The target is a rhodanese-like domain-containing protein from Halobacteriales: MVESMSVADLRARIEGGEPSQVVDVRRAWAYHEAHVPGAVNLPLPELPERVDEVDWEAEIVCVCPKGESSLRAARLLEAYEGVPDGATVYNLDDGLRAWDGPVESGADRTTASADGEDAPF

The starting design is a 76-residue minibinder: GKFSYDEMYEIFEKAYDDLKNGGGDRRAAFEFMAAVMAALSRNNDDDDDSMSDEELKMWDLFEEFLKAIKELKKKA

In silico complex, binder last:
């Protein structure tokens, strides 16, 4: 069952050094502009074929701007056999629009020109 | 379009029925349905929260079959 995670809880985990697996389902250009630190970018249209790219662990958090597309991603992951049976799949219901924590910029593997000191969603 | 949704439904239904009758496994059924969705969704380009009605219907169908596949484990 998909659980809800608040912005405050996710921010505390990031700032506390507790790695949840954050999955950002926005398009690459939005991810490149600013994203939750450590997040992987799996745009929703690509996610069904790309679910095997990640070694899924105990806590997974899906994010998008409003919490709607990411909920679809979370439901997909909950049904995917590659996600461990004991794992919890969360949706950031308030969305990245409400994100007030730290951000990174650039592609998953490459640093791009930074322009997001705050969360510019 | 419209015929794409009906054909998608028939394709997913057949994959589900094959799995239900022991003709395949859940991973293979999931991978097949996922490949179909990915092929249909590759041209989604702008708004992350602005899917067309057709895209929403296809995602709804996909999710319903994923739930159905997951539930088959309980019937074994």
């Amino acid at each position: 069952m998909v659980e809800s995670m608040s912005v405050a809880d996710l921010r505390a985990r990031i700032e506390g050094g507790e790695p949840s697996q954050v999955v950002d389902v926005r398009r690459a250009w939005a991810y490149h502009e600013a994203h939750v630190p450590g997040a992987v970018n799996l745009p929703l249209p690509e996610l069904p074929e790309r679910v095997d790219e990640v070694d899924w662990e105990a806590e997974i958090v899906c994010v998008c701007p409003k919490g709607e597309s990411s909920l679809r991603a979370a439901r997909l992951l909950e049904a995917y056999e590659g996600v461990p049976d004991g794992a919890t799949v969360y949706n950031l219901d308030d969305g990245l629009r409400a994100w007030d924590g730290p951000v990174e910029s650039g592609a998953d593997r490459t640093t791009a020109s930074a322009d997001g000191e705050d969360a510019p969603f | 379009g419209k015929f794409s949704y009906d054909e998608m439904y028939e394709i997913f239904e057949k994959a589900y029925d094959d799995l239900k009758n022991g003709g395949g496994d859940r991973r293979a059924a999931f991978e097949f349905m996922a490949a179909v969705m990915a092929a249909l969704s590759r041209n989604n380009d702008d708004d992350d929260d602005s899917m067309s009605d057709e895209e929403l219907k296809m995602w709804d169908l996909f999710e319903e079959f994923l739930k159905a596949i997951k539930e088959l484990k309980k019937k074994a």

The site is a mostly helical surface where the target's L44, P48, V51, L76, A79 and Y80 form a hydrophobic patch, bordered by charged residues such as E49, R72, R75 and E81. The binder covers it with helices 2 and 3 and the acidic loop between them. Each trial makes one mutation in the reference, the best binder so far. All structures and binding outcomes here are computed, and none has been measured.

Q: The binder's loop residue D48 rests against target P65. What verdict would you give D48->M?

A: Unfavourable; predicted binding goes down. The variant has no reliable pose, so the cause is uncertain, but this loop position may suit a short, polar side chain better than a greasy one.

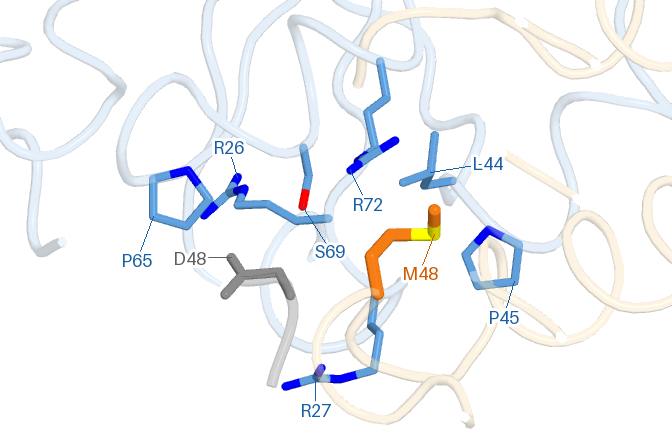
D48->M is laid onto the reference pose, with the old side chain gray, the new one orange, and target residues including R27, P65 and S69 blue. The close-ups each come from a single predicted structure, whose polar contacts are dashed; the discussion ignores those that don't recur across predictions.

Q: M51, in the same loop, touches target L44. Does M51->Q undermine what the reference does well?

A: Yes, predicted binding falls sharply, and the binder cannot be placed with confidence. Glutamine is similar in length, but its polar amide is probably a poor partner for leucine.

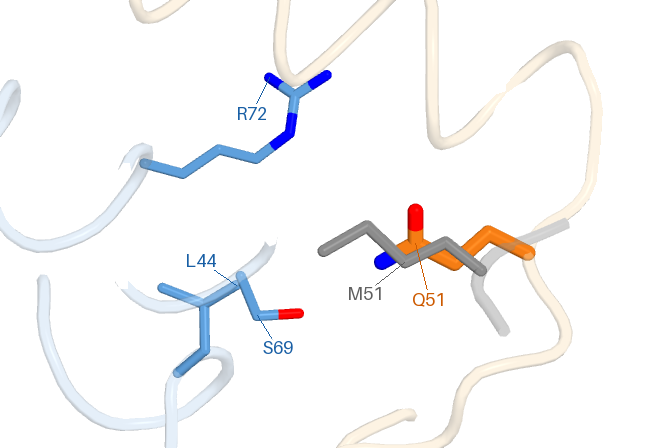
M51->Q is laid onto the reference pose beside target L44, S69 and R72.

Q: E63 on helix 3 lies against target R72 and forms salt bridges with both R72 and R75. Would passing over E63->K mean missing a better binder?

A: No, modelled binding declines. No dependable pose emerges, though a positive charge facing two arginines plausibly turns attraction into repulsion.

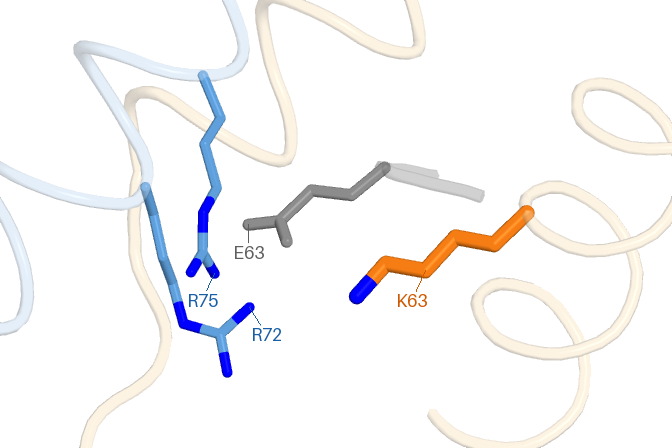
E63->K is laid onto the reference pose beside target R72 and R75.

Q: Loop residue D47 only grazes target R27. Does D47->S retain, exceed or fall short of the reference's binding?

A: It is predicted to retain it. Serine brushes the same arginine just as lightly, suggesting that the charge here contributes little.

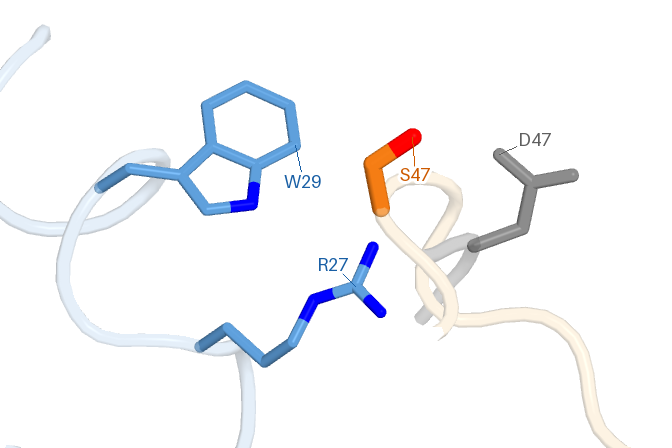
D47->S is shown in the variant's pose with target R27 and W29.

Q: F62 on helix 3 sits against target P48 and L76. Does F62->W make a better or a worse binder?

A: A far worse one, by prediction, with no trustworthy pose. Tryptophan is still aromatic, but its larger ring system may not fit the space.

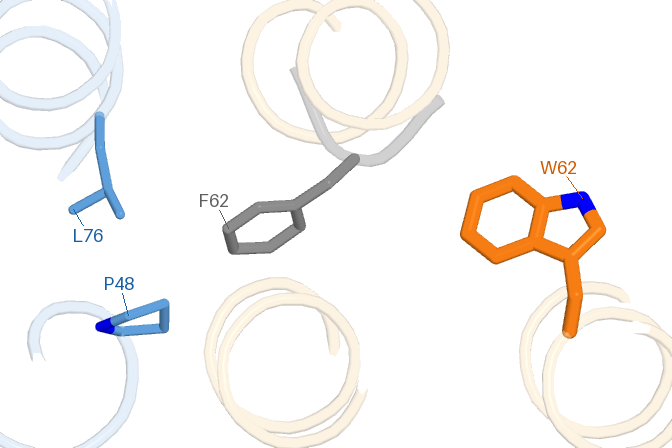
F62->W is laid onto the reference pose beside target P48 and L76.

Q: F30 on helix 2 covers target V51, L76 and Y80. Does F30->N damage binding?

A: It does; computed binding suffers, and the placement becomes uncertain. A small, polar amide presumably cannot stand in for a ring over three hydrophobic residues.

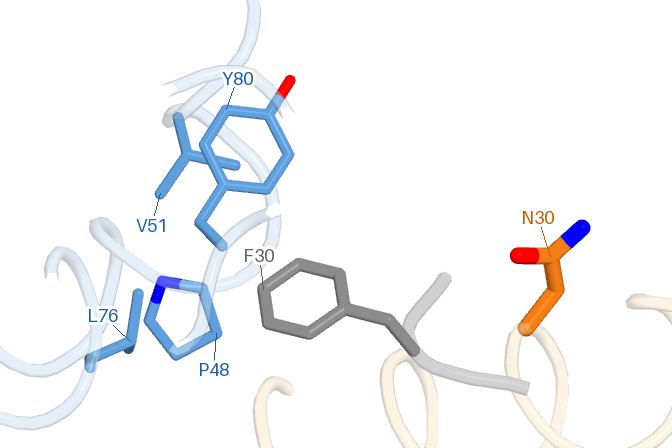
F30->N is laid onto the reference pose among target P48, V51, L76 and Y80.

Q: Return to the binder's F62, whose ring meets target P48 and L76. What is your verdict on F62->M?

A: Strongly unfavourable; predicted binding drops steeply, without a convincing pose. Since tryptophan also fares badly, hydrophobicity alone seems insufficient, and phenylalanine's size and flat shape probably matter.

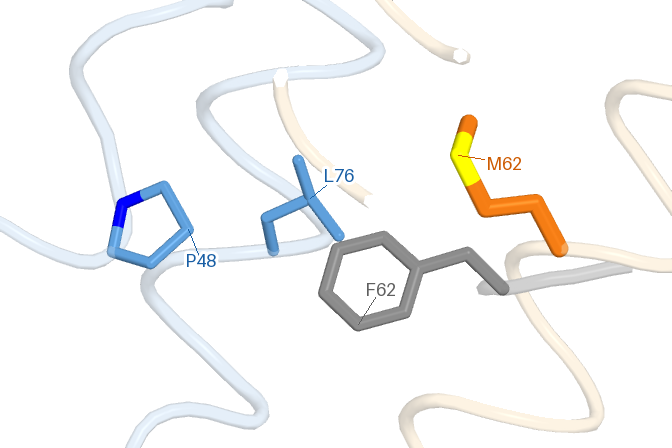
F62->M is shown with target P48 and L76.

Q: S41, at the end of helix 2, contacts target P45. Does S41->H undermine the reference?

A: No, it keeps pace in predicted binding. Histidine meets the same proline, so there appears to be room for a larger side chain but little reward.

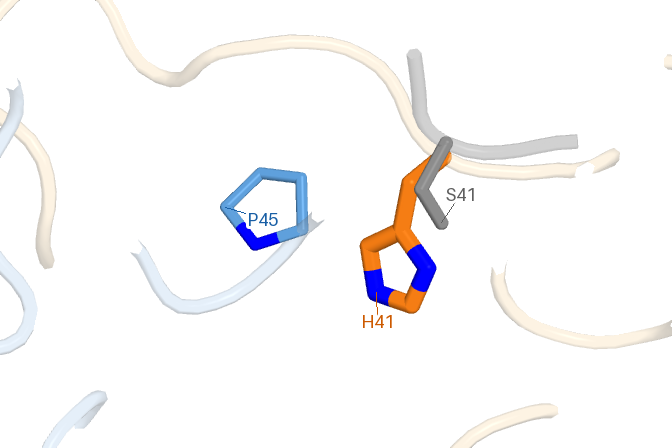
S41->H is shown with target P45.

Q: A34 on helix 2 touches target P48. Would leaving out A34->L cost us a better binder?

A: No, binding is expected to decline. The complex is not modelled reliably, but leucine may be too bulky where the helix comes close to the proline.

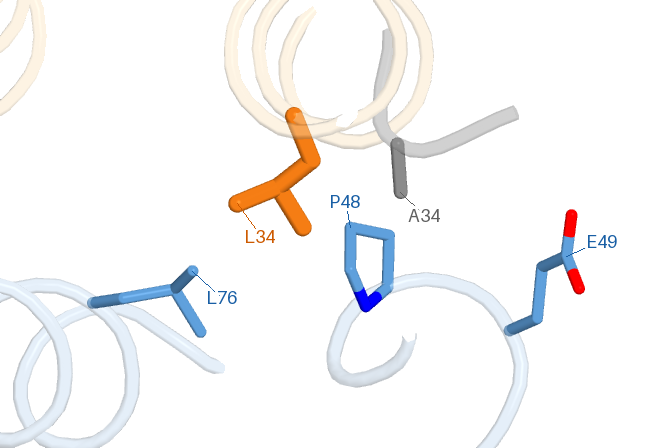
A34->L is shown with target P48, E49 and L76.

Q: Consider F62 again, seated on target P48 and L76. Does F62->K match, exceed or fall short of the reference?

A: Its predicted binding falls short. The binder adopts a different pose, in which lysine makes no lasting target contact. Burying a charge on this patch is likely costly, and with the pose changed, the milder loss does not show that lysine fits better than tryptophan or methionine.

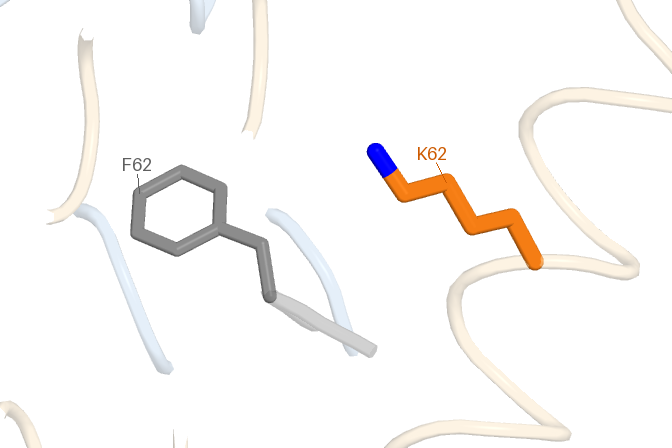
F62->K is shown with the reference binder laid onto the variant's pose.

Q: A38 on helix 2 lies against target E49. Would you expect a better or a worse binder from A38->L?

A: A much worse one in the prediction, with no well-defined pose. A plausible reason is that leucine crowds a gap sized for a methyl group, while offering nothing to the acid opposite.

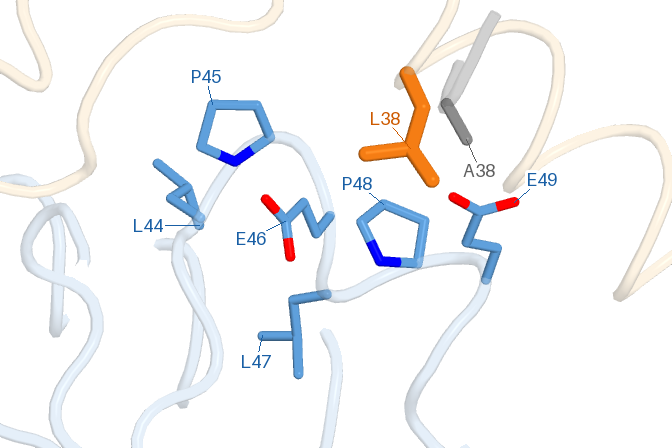
A38->L is laid onto the reference pose near target P45, P48 and E49.

Q: Back to S41 and its contact with target P45. Does S41->G harm binding?

A: It doesn't; modelled binding is stable. Glycine keeps no consistent contact with the target. With histidine also neutral, this side chain appears to carry little of the interface.

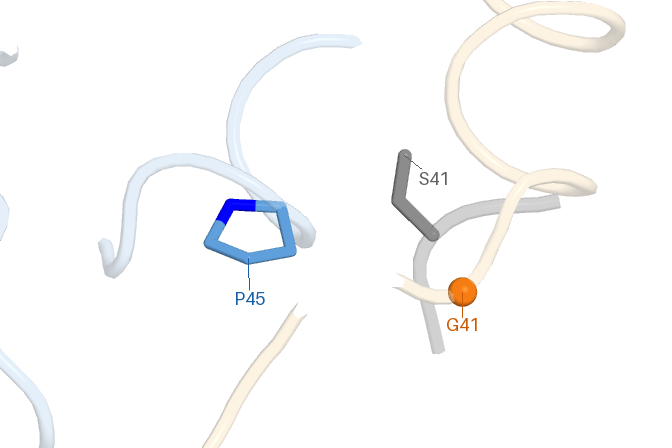
S41->G is shown with target P45.

Q: Loop residue D45 makes only glancing contact with target R27. How would you judge D45->E?

A: Neutral; predicted binding is flat. The longer acid finds no regular partner on the target, so the original touch is probably dispensable.

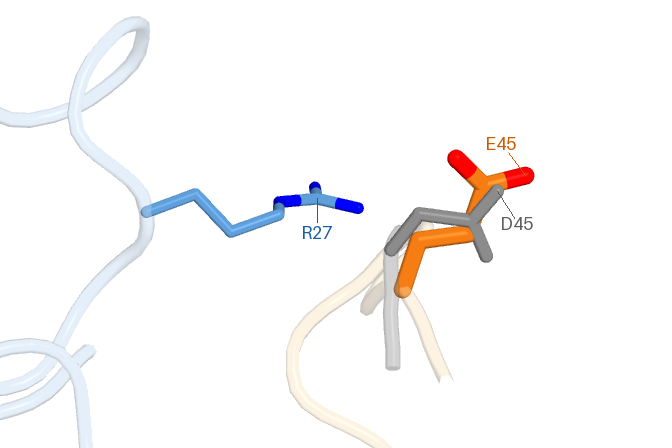
D45->E is shown with target R27.

Q: Its neighbour D46 has a backbone hydrogen bond with target R27. Does D46->E undercut the reference?

A: No, computed binding holds level. Glutamate keeps the bond and also leans on the arginine, to no evident benefit. A bond involving backbone may be fairly indifferent to side-chain length.

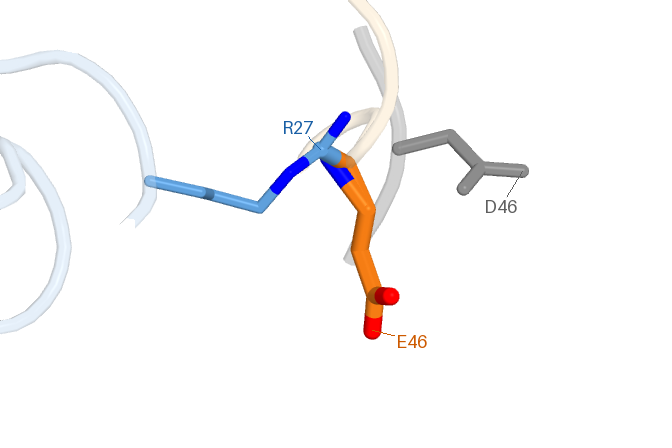
D46->E is shown with target R27.

Q: Recall that E63 on helix 3 pairs with the charges of target R72 and R75. Would skipping E63->I mean missing a better binder?

A: Yes, it is predicted to bind better, and it becomes the reference. Isoleucine gives up both salt bridges and settles against target R75 and L76.

Elsewhere, binder A34 gains contact with target E49, binder L56 meets target R72, and binder W59 hydrogen-bonds to that arginine's backbone. Salt bridges from binder R42 to target E49 and from binder D60 to target R72 disappear, as does the packing of binder R26 against target E81. Extending the hydrophobic contact seems worth more than exposed charge pairs, for which water competes. The lysine tried earlier would bring a repelling charge instead.

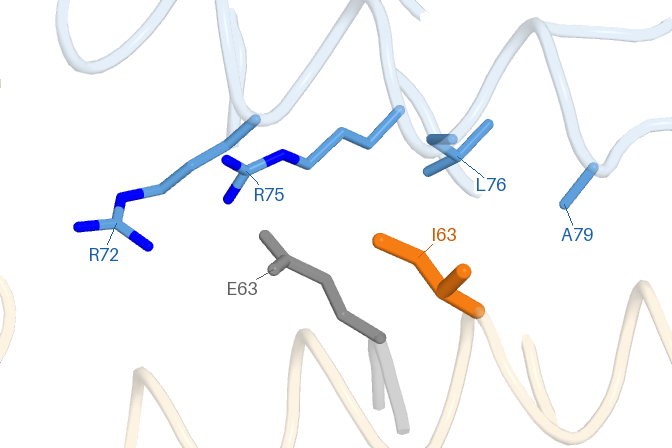
E63->I is shown with target R72, R75, L76 and A79.

Q: With I63 in place, binder A34 touches target P48 and E49. Does A34->V retain, exceed or fall short of the reference's binding?

A: It exceeds it in the prediction, so the reference now carries both V34 and I63. Valine touches the same two residues and probably fills the space more snugly. Leucine may overshoot, although it was tried before E63->I, so the comparison is imperfect.

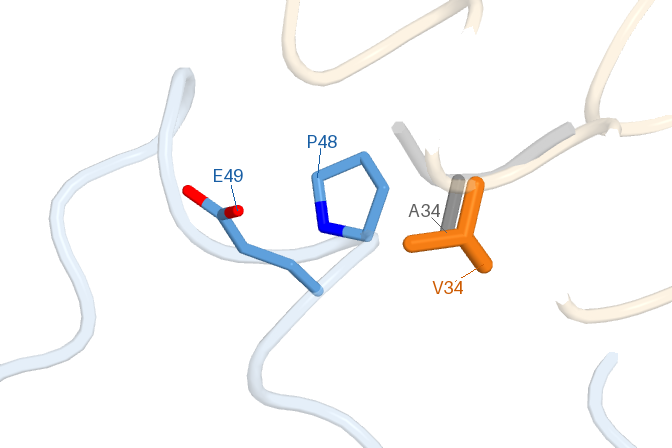
A34->V is shown with target P48 and E49.

Q: F30 on helix 2 now rests on target V51 and Y80. Does F30->H give a better or a worse binder?

A: A far worse one, as modelled. Histidine holds no stable target contact. Binder K73 gains packing against target E81, but binder R26 loses its salt bridge to that residue, and binder L66 leaves target Y80. As with asparagine, a polar side chain seems unable to replace the hydrophobic ring.

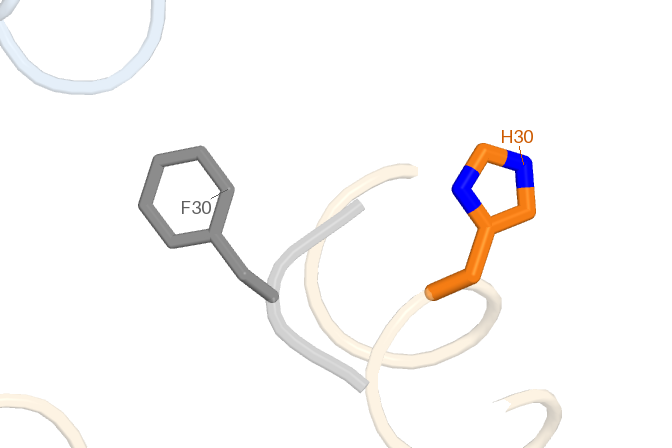
F30->H is shown with the reference binder laid onto the variant's pose.

Q: In this reference, loop residue M51 only skims target L44 and R72. Does M51->Q damage binding here?

A: It does; predicted binding suffers badly again. Glutamine has no persistent target contact, but losing so light a touch does not explain so large a drop. Methionine may help to hold the loop in shape.

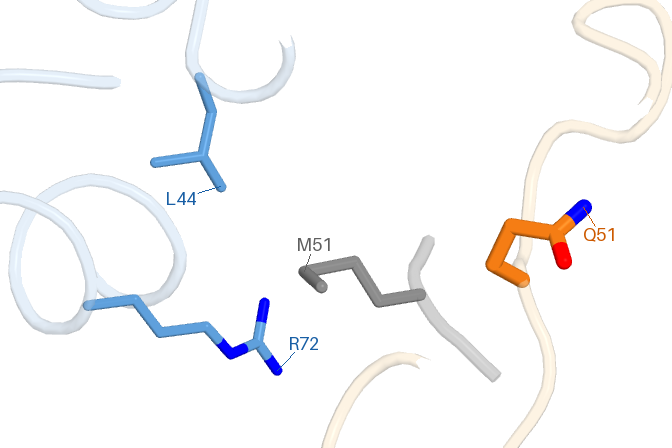
M51->Q is shown with target L44 and R72.

Q: M37 on helix 2 presses against target P48. What verdict does M37->F deserve?

A: Very unfavourable; computed binding goes far down. Phenylalanine still meets the proline, but binder E31 comes close to the like-charged target D52, and binder K73 loses its salt bridge with target E81. The rigid ring may shift the binder enough to spoil charge matching elsewhere.

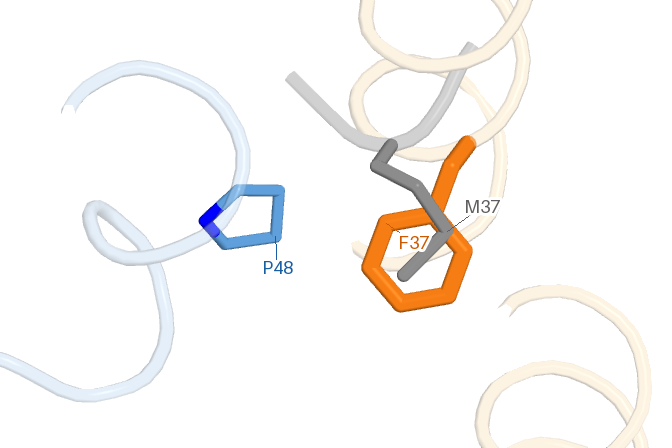
M37->F is shown with target P48.

The best design carries E63->I and A34->V and is predicted to bind far better than the start, with a confidently modelled interface: GKFSYDEMYEIFEKAYDDLKNGGGDRRAAFEFMVAVMAALSRNNDDDDDSMSDEELKMWDLFIEFLKAIKELKKKA

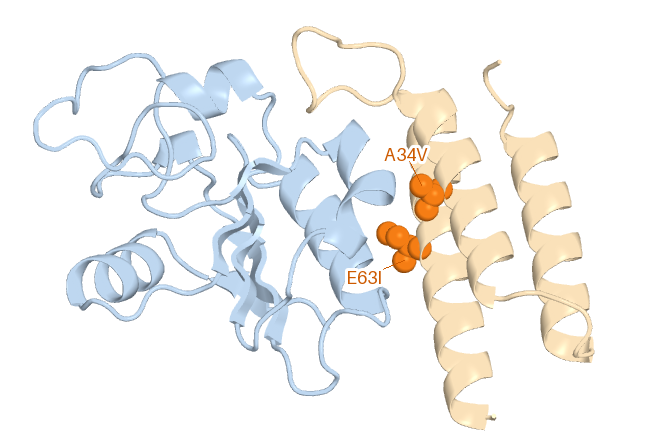
The final complex has the target in pale blue and the binder in pale orange, with the side chains from A34->V and E63->I as orange spheres.

The predictions favour a closely fitted hydrophobic face over the target's P48 and L76. On binder helix 3, that means phenylalanine at 62, preferred to all three replacements tried, and isoleucine at 63 in place of a charged residue. Binder W59 and L66 also pack broadly across the patch, though neither is tested by mutation. On helix 2, the preference is for a hydrophobic ring at 30, a compact valine at 34, a flexible methionine at 37 and a small alanine at 38.

In the binder's loop, the predictions favour keeping M51 and D48, the latter ending with a backbone hydrogen bond to target S69. Binder positions 41 and 45 to 47 tolerate the changes tried. Around the rim, binder R26 and K73 pair with target E81, and binder R27 with target D52, though their separate contributions are untested.

What the predictions warn against is a polar side chain at binder positions 30, 51 or 62, a positive charge at 63 facing the target's arginines, and too much bulk at 34, 37, 38 or 62.